Designing a minibinder against a recombinase domain-containing protein

The surface this binder covers is largely helical, with nonpolar side chains set among many charged ones. It belongs to a recombinase domain-containing protein from Bacillota, and the sequence used here may be a single domain of that protein. The binder has 93 residues and four helices. Every structure and every change in binding described here comes from computation, and none has been measured.

Target sequence: MKKNRYLPFGYHIQNGALCIHEAEVAVVRQVFEDYQAGMSYRRIAESLTIKGIPYMENRTDWNKHMVKRMLENSRYCGGDDFPPILPADTFGAVADLIGQKRQGEPLSEELDSIRSKAICGACGAKYARDGRNKKYEAWCCSAEGRITPKRITDQALLESVTATLNTIISEPSLLELPSPHRENYSLDVVRTENQINRELEKSEVDSDYIKLLIFGCAAAKYEACADSEPEYLTRRLLAIFEQEQPLDAFSVRLFEDTVKQVVIDSDGSLWLRMINGKLIGKE

Starting binder: MDPVLIEFISETLLMIGYDYENDDFSKEEKKELMRKGFERISKELEKKVEPKNMEKYKRLRKVLKEIVDEFADNLDSEDKEPHADALRKMWRR

A model of the two together, with the target as the first chain:
Amino acid sequence: MKKNRYLPFGYHIQNGALCIHEAEVAVVRQVFEDYQAGMSYRRIAESLTIKGIPYMENRTDWNKHMVKRMLENSRYCGGDDFPPILPADTFGAVADLIGQKRQGEPLSEELDSIRSKAICGACGAKYARDGRNKKYEAWCCSAEGRITPKRITDQALLESVTATLNTIISEPSLLELPSPHRENYSLDVVRTENQINRELEKSEVDSDYIKLLIFGCAAAKYEACADSEPEYLTRRLLAIFEQEQPLDAFSVRLFEDTVKQVVIDSDGSLWLRMINGKLIGKE
Amino acid sequence: MDPVLIEFISETLLMIGYDYENDDFSKEEKKELMRKGFERISKELEKKVEPKNMEKYKRLRKVLKEIVDEFADNLDSEDKEPHADALRKMWRR
């Protein structure tokens, strides 16, 4: 059985009874306070990890999903006959905040895909959408003290990404990276490839044996220095873009399959970092 | 062995090595990416296959499809596919 925590963080069994864990309860309260103060799930998790707070024996790495589960767990305010750690009003206030964020930011699929990948080129912080005024949305660097020389709207962002993708569709060679060294193959690679060829020529094909040969060949190519990830991803990108027609509108599919990051510089210029690492701008 | 068939094997394994452990996608998205990616690779390489090698290509495609499906089906398992670490190591060079 894999190690798992069977009780929520903040509780333990003491003398055969379910009890509040005194060291952990302070952490639970701080997580709720931090969220009410405006910290994201991810930032709270990072804070707990940096502080070395153990989630359980031999586990001190926290992630946003663990924080989310804590903030939504009604046992902290008395659910399922658990001794309460928090006032019901505190749990309710956090639940309302979570609900407000969902309702106040039901982004289209298109904008949500861009939001997930948008970063500030100057500082690396997330680029965030401020939609608090429905008549005047804008995209801004989330870092404190940021400078936004011009307003970036939803439409401007979608148009810029689409235009850059269309530039690549019109000239896929923009994706190319400097050519690396050539692979050399050992004699074992050649022999194994020849054996695969012979097996494919037999009257009855032994799929299990061919799979064994395929993985053995891959292992031998590892020894002989195979293609790197950027080289493969460049070939993958070229194949994808060769099949594309000019886009009339933003394509979530093409964007998600091909773009790693949307990089927005301090002057508002937009660049796409493609999955192979190449940065491409509108011009 | 025909270079096109060698390329078919290599492209398929590199695709699996990238998509199977890609943290940017859910399990269901990874399944779709691998199966869609295999169809794209197959379509592109079939165009290059000489008629004399078409039977070998079809046999190889069936074997490679089985490998892709095994990795895709394994995404529902708690244990990694046994060959996943070997494929990931191909990227480190």

Each design makes one or more swaps in the reference, meaning the best binder so far, which at first is the starting sequence. Residues numbered up to 93 are the binder's throughout, and those with higher numbers are the target's.

1. What does S10D do in the binder's first helix? It is predicted to improve binding. Ser10 makes a hydrogen bond to the target's Lys221, and Asp10 replaces it with a salt bridge. A short acidic side chain complements the positive lysine, which probably explains the gain, although a salt bridge between Asp24 and the target's Lys260 is lost elsewhere. S10D becomes part of the reference.

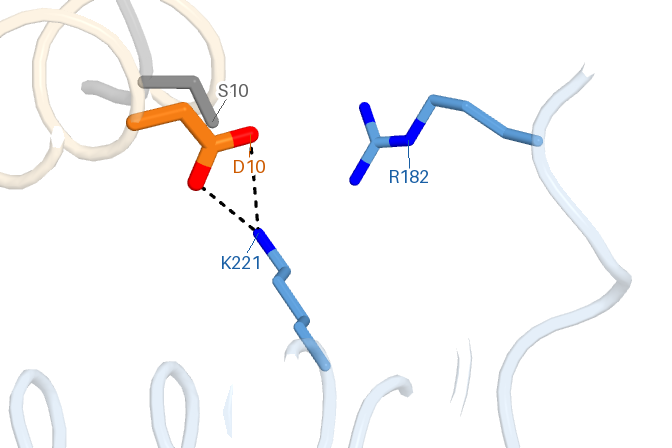
S10D is shown with the old side chain in gray, the new one in orange, and the target's Arg182 and Lys221 in blue. The close-ups each come from a single predicted structure, whose polar contacts are dashed; the text counts only contacts that most of the models share.

2. What follows from R93D, which reverses the charge of the binder's end residue? The swap is predicted to impair binding. Neither Arg93 in the reference nor the aspartate replacing it keeps a lasting contact with the target. The binder settles in a different position, but the contacts do not explain the result. Arg93 stays.

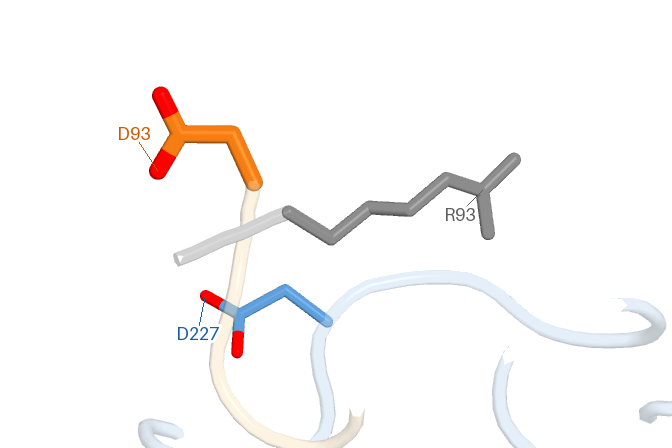
R93D is shown near the target's Asp227, with the old binder laid onto the new pose.

3. How does the binder respond to I6S/V63K/I67M? Together these swaps are predicted to impair binding severely. In the reference, Ile6 rests against the target's Glu193. On helix 3, Val63 fits against Ser207, Ile210 and Lys211, while Ile67 meets Lys211, Ile214 and Phe215. The variant cannot be placed reliably on the target, so its contacts are unknown. A lysine at position 63 could crowd the site and repel Lys211, and serine offers less packing surface at position 6, but no swap can be singled out. None is kept.

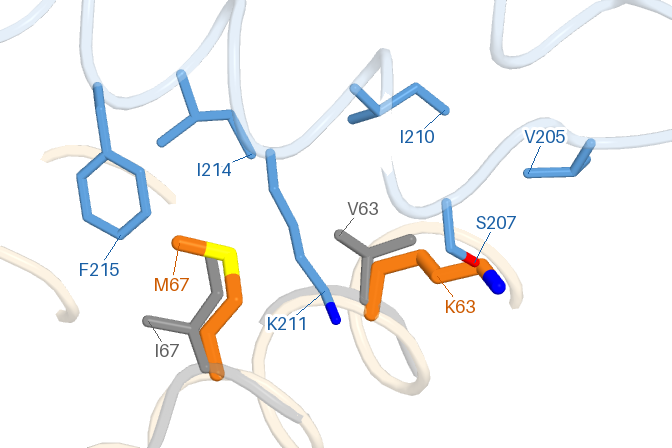
V63K and I67M are laid onto the earlier design's pose, beside target residues including Ser207, Ile210, Lys211, Ile214 and Phe215.

4. What is the effect of I6Y/S26W/R59I? A large impairment of binding is predicted. Tyr6 still lies against the target's Glu193 and adds a hydrogen bond to its backbone, while loop position 26 has no stable contact before or after. On helix 3, Arg59 does two jobs: its long stem lies along the target's Leu200 and Val205, and it hydrogen-bonds to the backbone of Leu200 and Lys202. Isoleucine preserves only the packing. Those missing bonds are a plausible cause, though the binder also shifts and Met1 leaves the target's Ile196. The reference is unchanged.

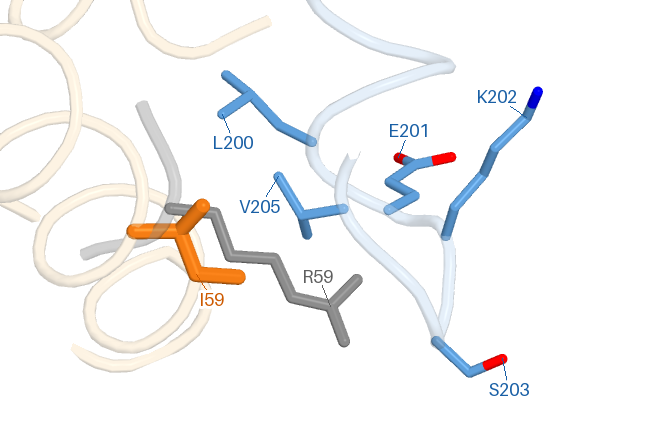
R59I is shown with the target's Leu200, Glu201, Lys202, Ser203 and Val205.

5. What happens when Y18D trades a ring on helix 1 for a small acid? Binding is predicted to stay about the same. Tyr18 leans on the target's Tyr232 and Leu233, whereas Asp18 finds no regular partner. As the binder moves, Glu11 loses its salt bridge to the target's Arg235 and Met90 gains contact with Ala218. The losses may be minor or offset in the new position. Tyr18 is retained.

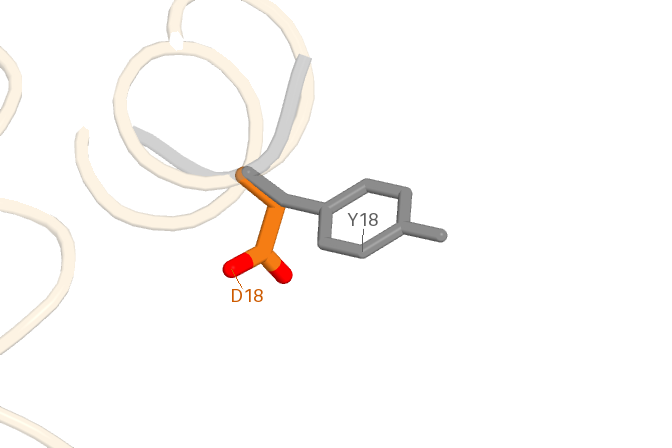
Y18D is shown with the old binder laid onto the new pose and no target residue close enough to draw.

6. Does E44G, on helix 2, make a difference? It is predicted to leave binding essentially unchanged. Glu44 sits near the target's Glu242, which is also negative, and glycine removes that pairing without making a contact of its own. The binder shifts, forming salt bridges from Asp24 to the target's Lys260 and from Lys36 to Asp257. Glycine tends to destabilize helices, which might cancel any relief from repulsion. The swap is not carried forward.

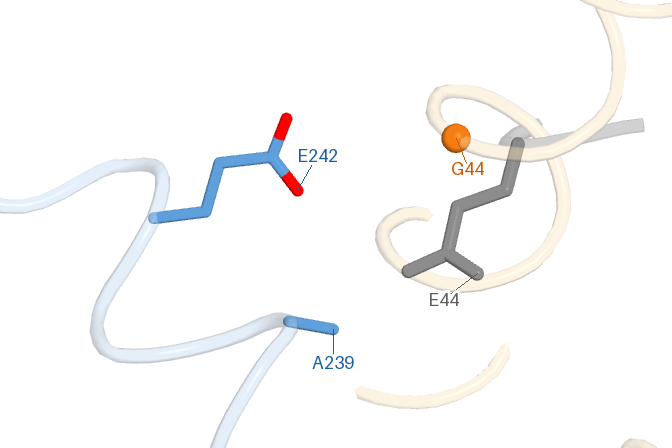
E44G is shown with the target's Ala239 and Glu242.

7. Where does L33V/R59V/H83L lead? This design is predicted to impair binding. Val59 keeps contact with the target's Leu200 and Val205 but cannot supply arginine's hydrogen bonds to the backbone. His83, on helix 4, lies against the target's Phe215, a contact that Leu83 does not maintain, and Phe71 also leaves that ring as the binder shifts. On helix 2, Val33 gives up only a glancing contact with Arg236. The losses at position 59 and around Phe215 could both contribute, and the design is set aside.

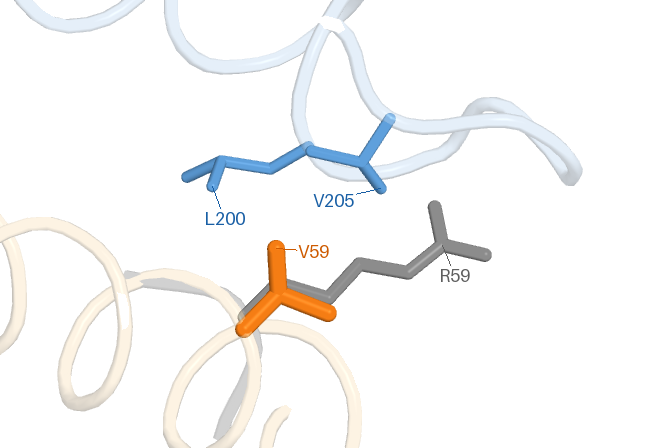
R59V is shown with the target's Leu200 and Val205, the old binder laid onto the new pose.

8. How does R40Q/V63S/D76V compare with the reference? The prediction is impaired binding. Ser63 hydrogen-bonds to the target's Ser207 but gives up valine's packing against Ser207, Ile210 and Lys211, suggesting that a polar bond is a poor exchange for a nonpolar fit here. On helix 2, Arg40 touches the target's Ala239, whereas Gln40 only grazes Arg236. Loop position 76 has no lasting contact in either form. With several swaps and a shifted binder, the cause remains uncertain, and the reference stands.

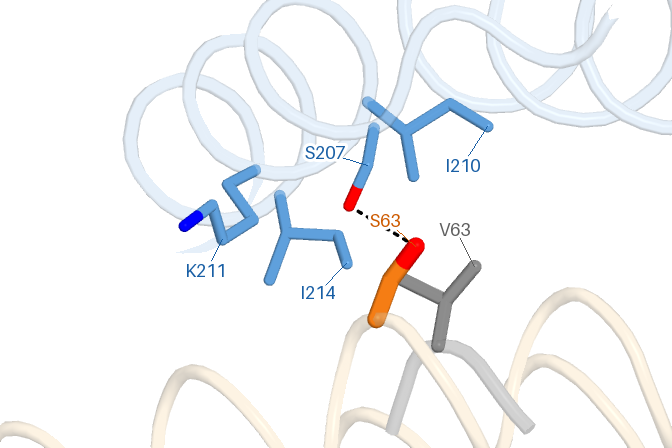
V63S is shown with the target's Ser207, Ile210, Lys211 and Ile214.

9. What comes of E11T/E44R/A86I, spread over helices 1, 2 and 4? The combination is predicted to improve binding greatly. Where Glu44 faces a like charge, Arg44 forms salt bridges with the target's Glu176 and Glu242 and lies against Leu238. Since E44G changes little, supplying an opposite charge may matter more than removing the acid. Ala86 hardly reaches the target's Phe215, but the larger Ile86 fits against Phe215, Ala218 and Ala219. Thr11 exchanges glutamate's salt bridge with Arg235 for packing against Leu238 and Ala239, and in the shifted complex Asp10 pairs with Arg235 instead. The credit cannot be divided among the swaps, and all three join the reference.

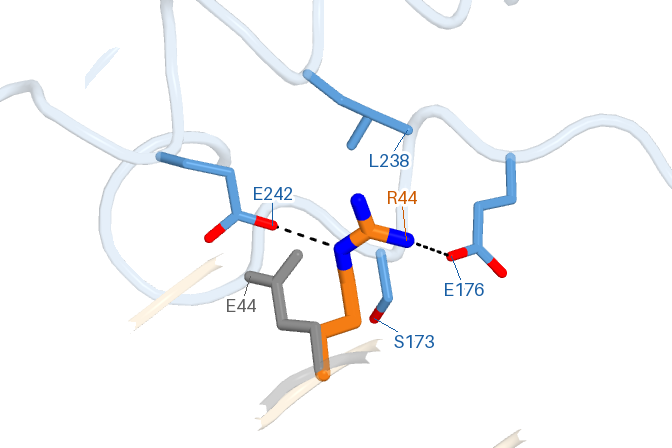
E44R is shown with the target's Ser173, Glu176, Leu238 and Glu242, the old binder laid onto the new pose.

10. What does T11M/G37N/E66N do to this new reference? It is predicted to impair binding. Met11 keeps threonine's contacts and also reaches the target's Arg235, while Asn37 on helix 2 hydrogen-bonds to Gln243, which glycine only brushes. On helix 3, however, Glu66 lies against the target's Lys211 and forms a salt bridge with it, whereas the shorter, neutral Asn66 merely skims Ser207. Asp24 also loses a salt bridge to the target's Arg253. The lost charge pairs may outweigh the added contacts, and the swaps are dropped.

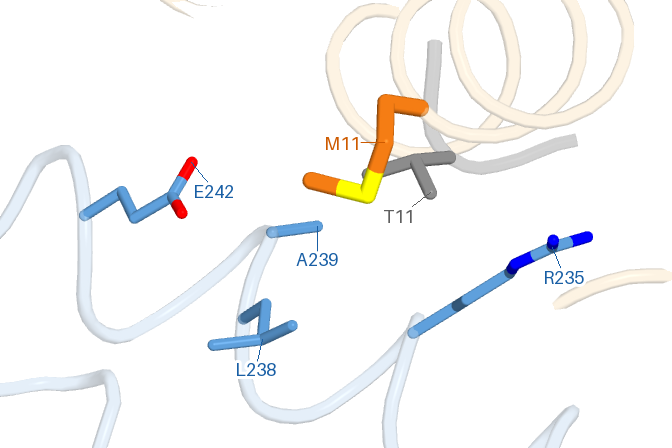
T11M is shown with the target's Arg235, Leu238, Ala239 and Glu242.

11. How does L13F/D19E/R59Q fare? Binding is predicted to be greatly impaired. On helix 1, Phe13 extends leucine's contact with the target's Ile214 to Phe215 and Ala218, and Glu19 preserves aspartate's hydrogen bond to Gln243. Gln59 retains only the contact with Val205, losing both the packing against Leu200 and the backbone hydrogen bonds. Being polar thus seems insufficient to stand in for Arg59, although the other swaps may share the blame. The reference stays as it is.

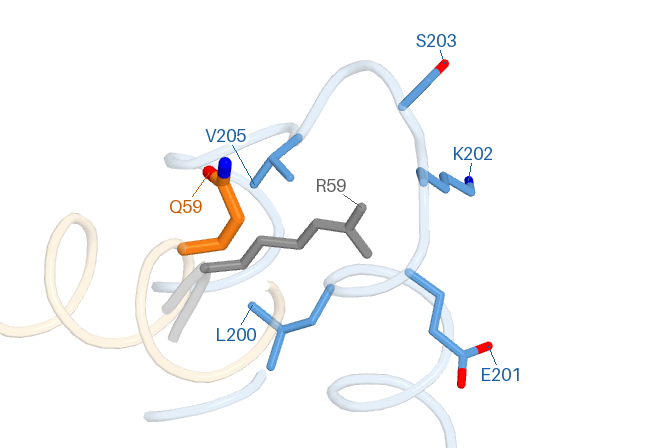
R59Q is shown with the target's Leu200, Glu201, Lys202, Ser203 and Val205.

12. What if L33R alone is made on helix 2? Improved binding is predicted. Like leucine, Arg33 rests against the target's Gln243, but its charged tip also forms a salt bridge with Glu244. That attraction appears to outweigh both the nearness of the target's positive Arg253 and the loss of Asp24's salt bridge to that residue. L33R enters the reference.

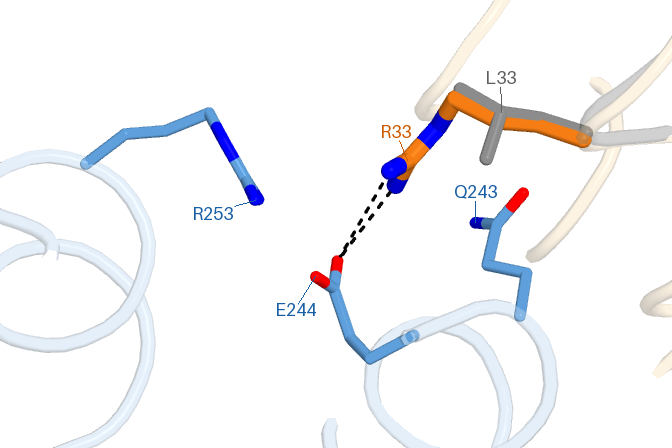
L33R is shown with the target's Gln243, Glu244 and Arg253, the old binder laid onto the new pose.

13. What results from E21A/R59I/I67N? These swaps are predicted to impair binding. Position 21, on helix 1, has no consistent target contact either way. Ile59 again keeps the packing and forfeits the backbone hydrogen bonds. Asn67 still touches the target's Lys211 but loses isoleucine's contacts with Ile214 and Phe215, nonpolar residues that are a poor match for an amide. Either helix 3 swap could account for the result, and nothing is carried forward.

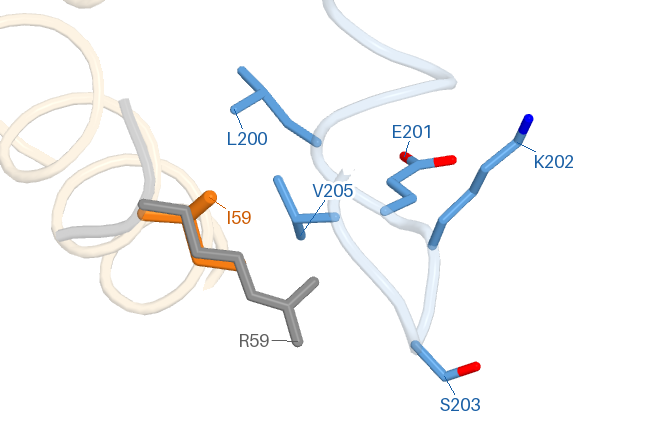
R59I is shown in this design beside the target's Leu200, Glu201, Lys202, Ser203 and Val205.

14. What changes with D23W/R33S/R40N? The design is predicted to impair binding. In the current reference, Arg40 hydrogen-bonds to the backbone of the target's Ile169, Phe241, Glu242 and Glu244 and forms a salt bridge with Glu242. The shorter Asn40 keeps only the packing and backbone bond at Glu242. Ser33 loses the salt bridge to Glu244 and scarcely reaches Gln243, while loop position 23 has no firm contact as either residue. Losing the two arginines' reach and charge is the likely cause, though their shares cannot be separated. The swaps are not kept.

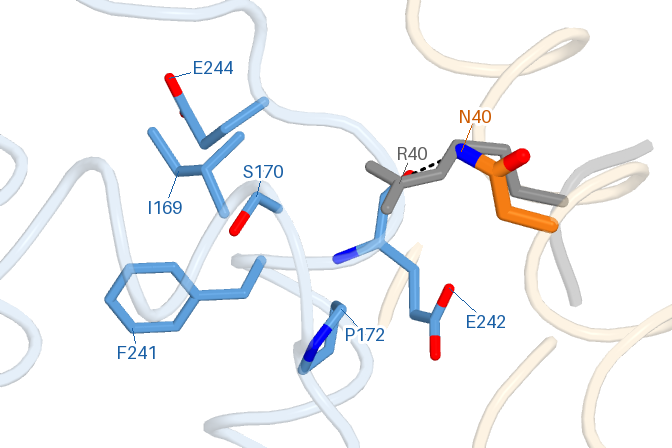
R40N is shown with the target's Ile169, Ser170, Pro172, Phe241, Glu242 and Glu244.

The best binder overall is design 12, which carries S10D/E11T/L33R/E44R/A86I and is predicted to bind far better than the starting sequence.

Final binder: MDPVLIEFIDTTLLMIGYDYENDDFSKEEKKERMRKGFERISKRLEKKVEPKNMEKYKRLRKVLKEIVDEFADNLDSEDKEPHADILRKMWRR

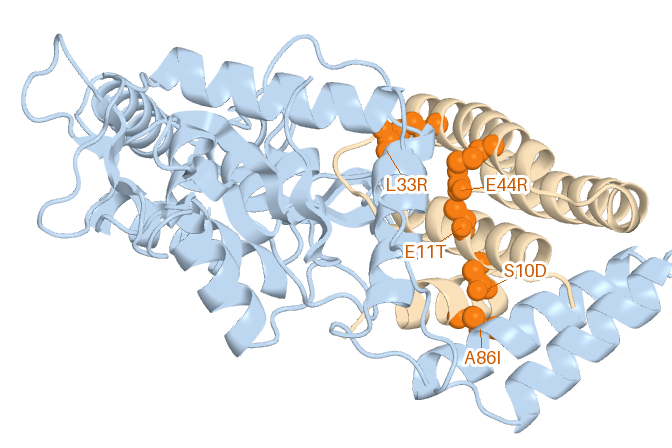
The whole final complex is shown with the target in pale blue, the binder in pale orange, and the side chains that differ from the start as orange spheres.

The predictions favor a binder that matches this target's charges locally. Aspartate at binder position 10 pairs with the target's Lys221 and Arg235, and arginine at 33 pairs with Glu244. These two choices have the most direct support, since each is tested alone. Combined swaps also point to arginines at 40 and 44, facing the acidic region around the target's Glu176 and Glu242, and to glutamate at 66, which joins Glu70 in pairing with Lys211.

For packing, the predictions favor branched nonpolar side chains at binder positions 63, 67 and 86, along the target helix that carries Ile210, Ile214, Phe215 and Ala218, with Phe71, His83 and Leu87 also gathered around Phe215. At position 59 they favor arginine, which both packs and bonds to the target's backbone. Every design that replaces it fares worse, though always alongside other swaps. The changes to avoid, on these predictions, are shortening the interface arginines, putting polar or charged residues at 63 and 67, and giving up the charge at 66, even when other swaps add contacts elsewhere.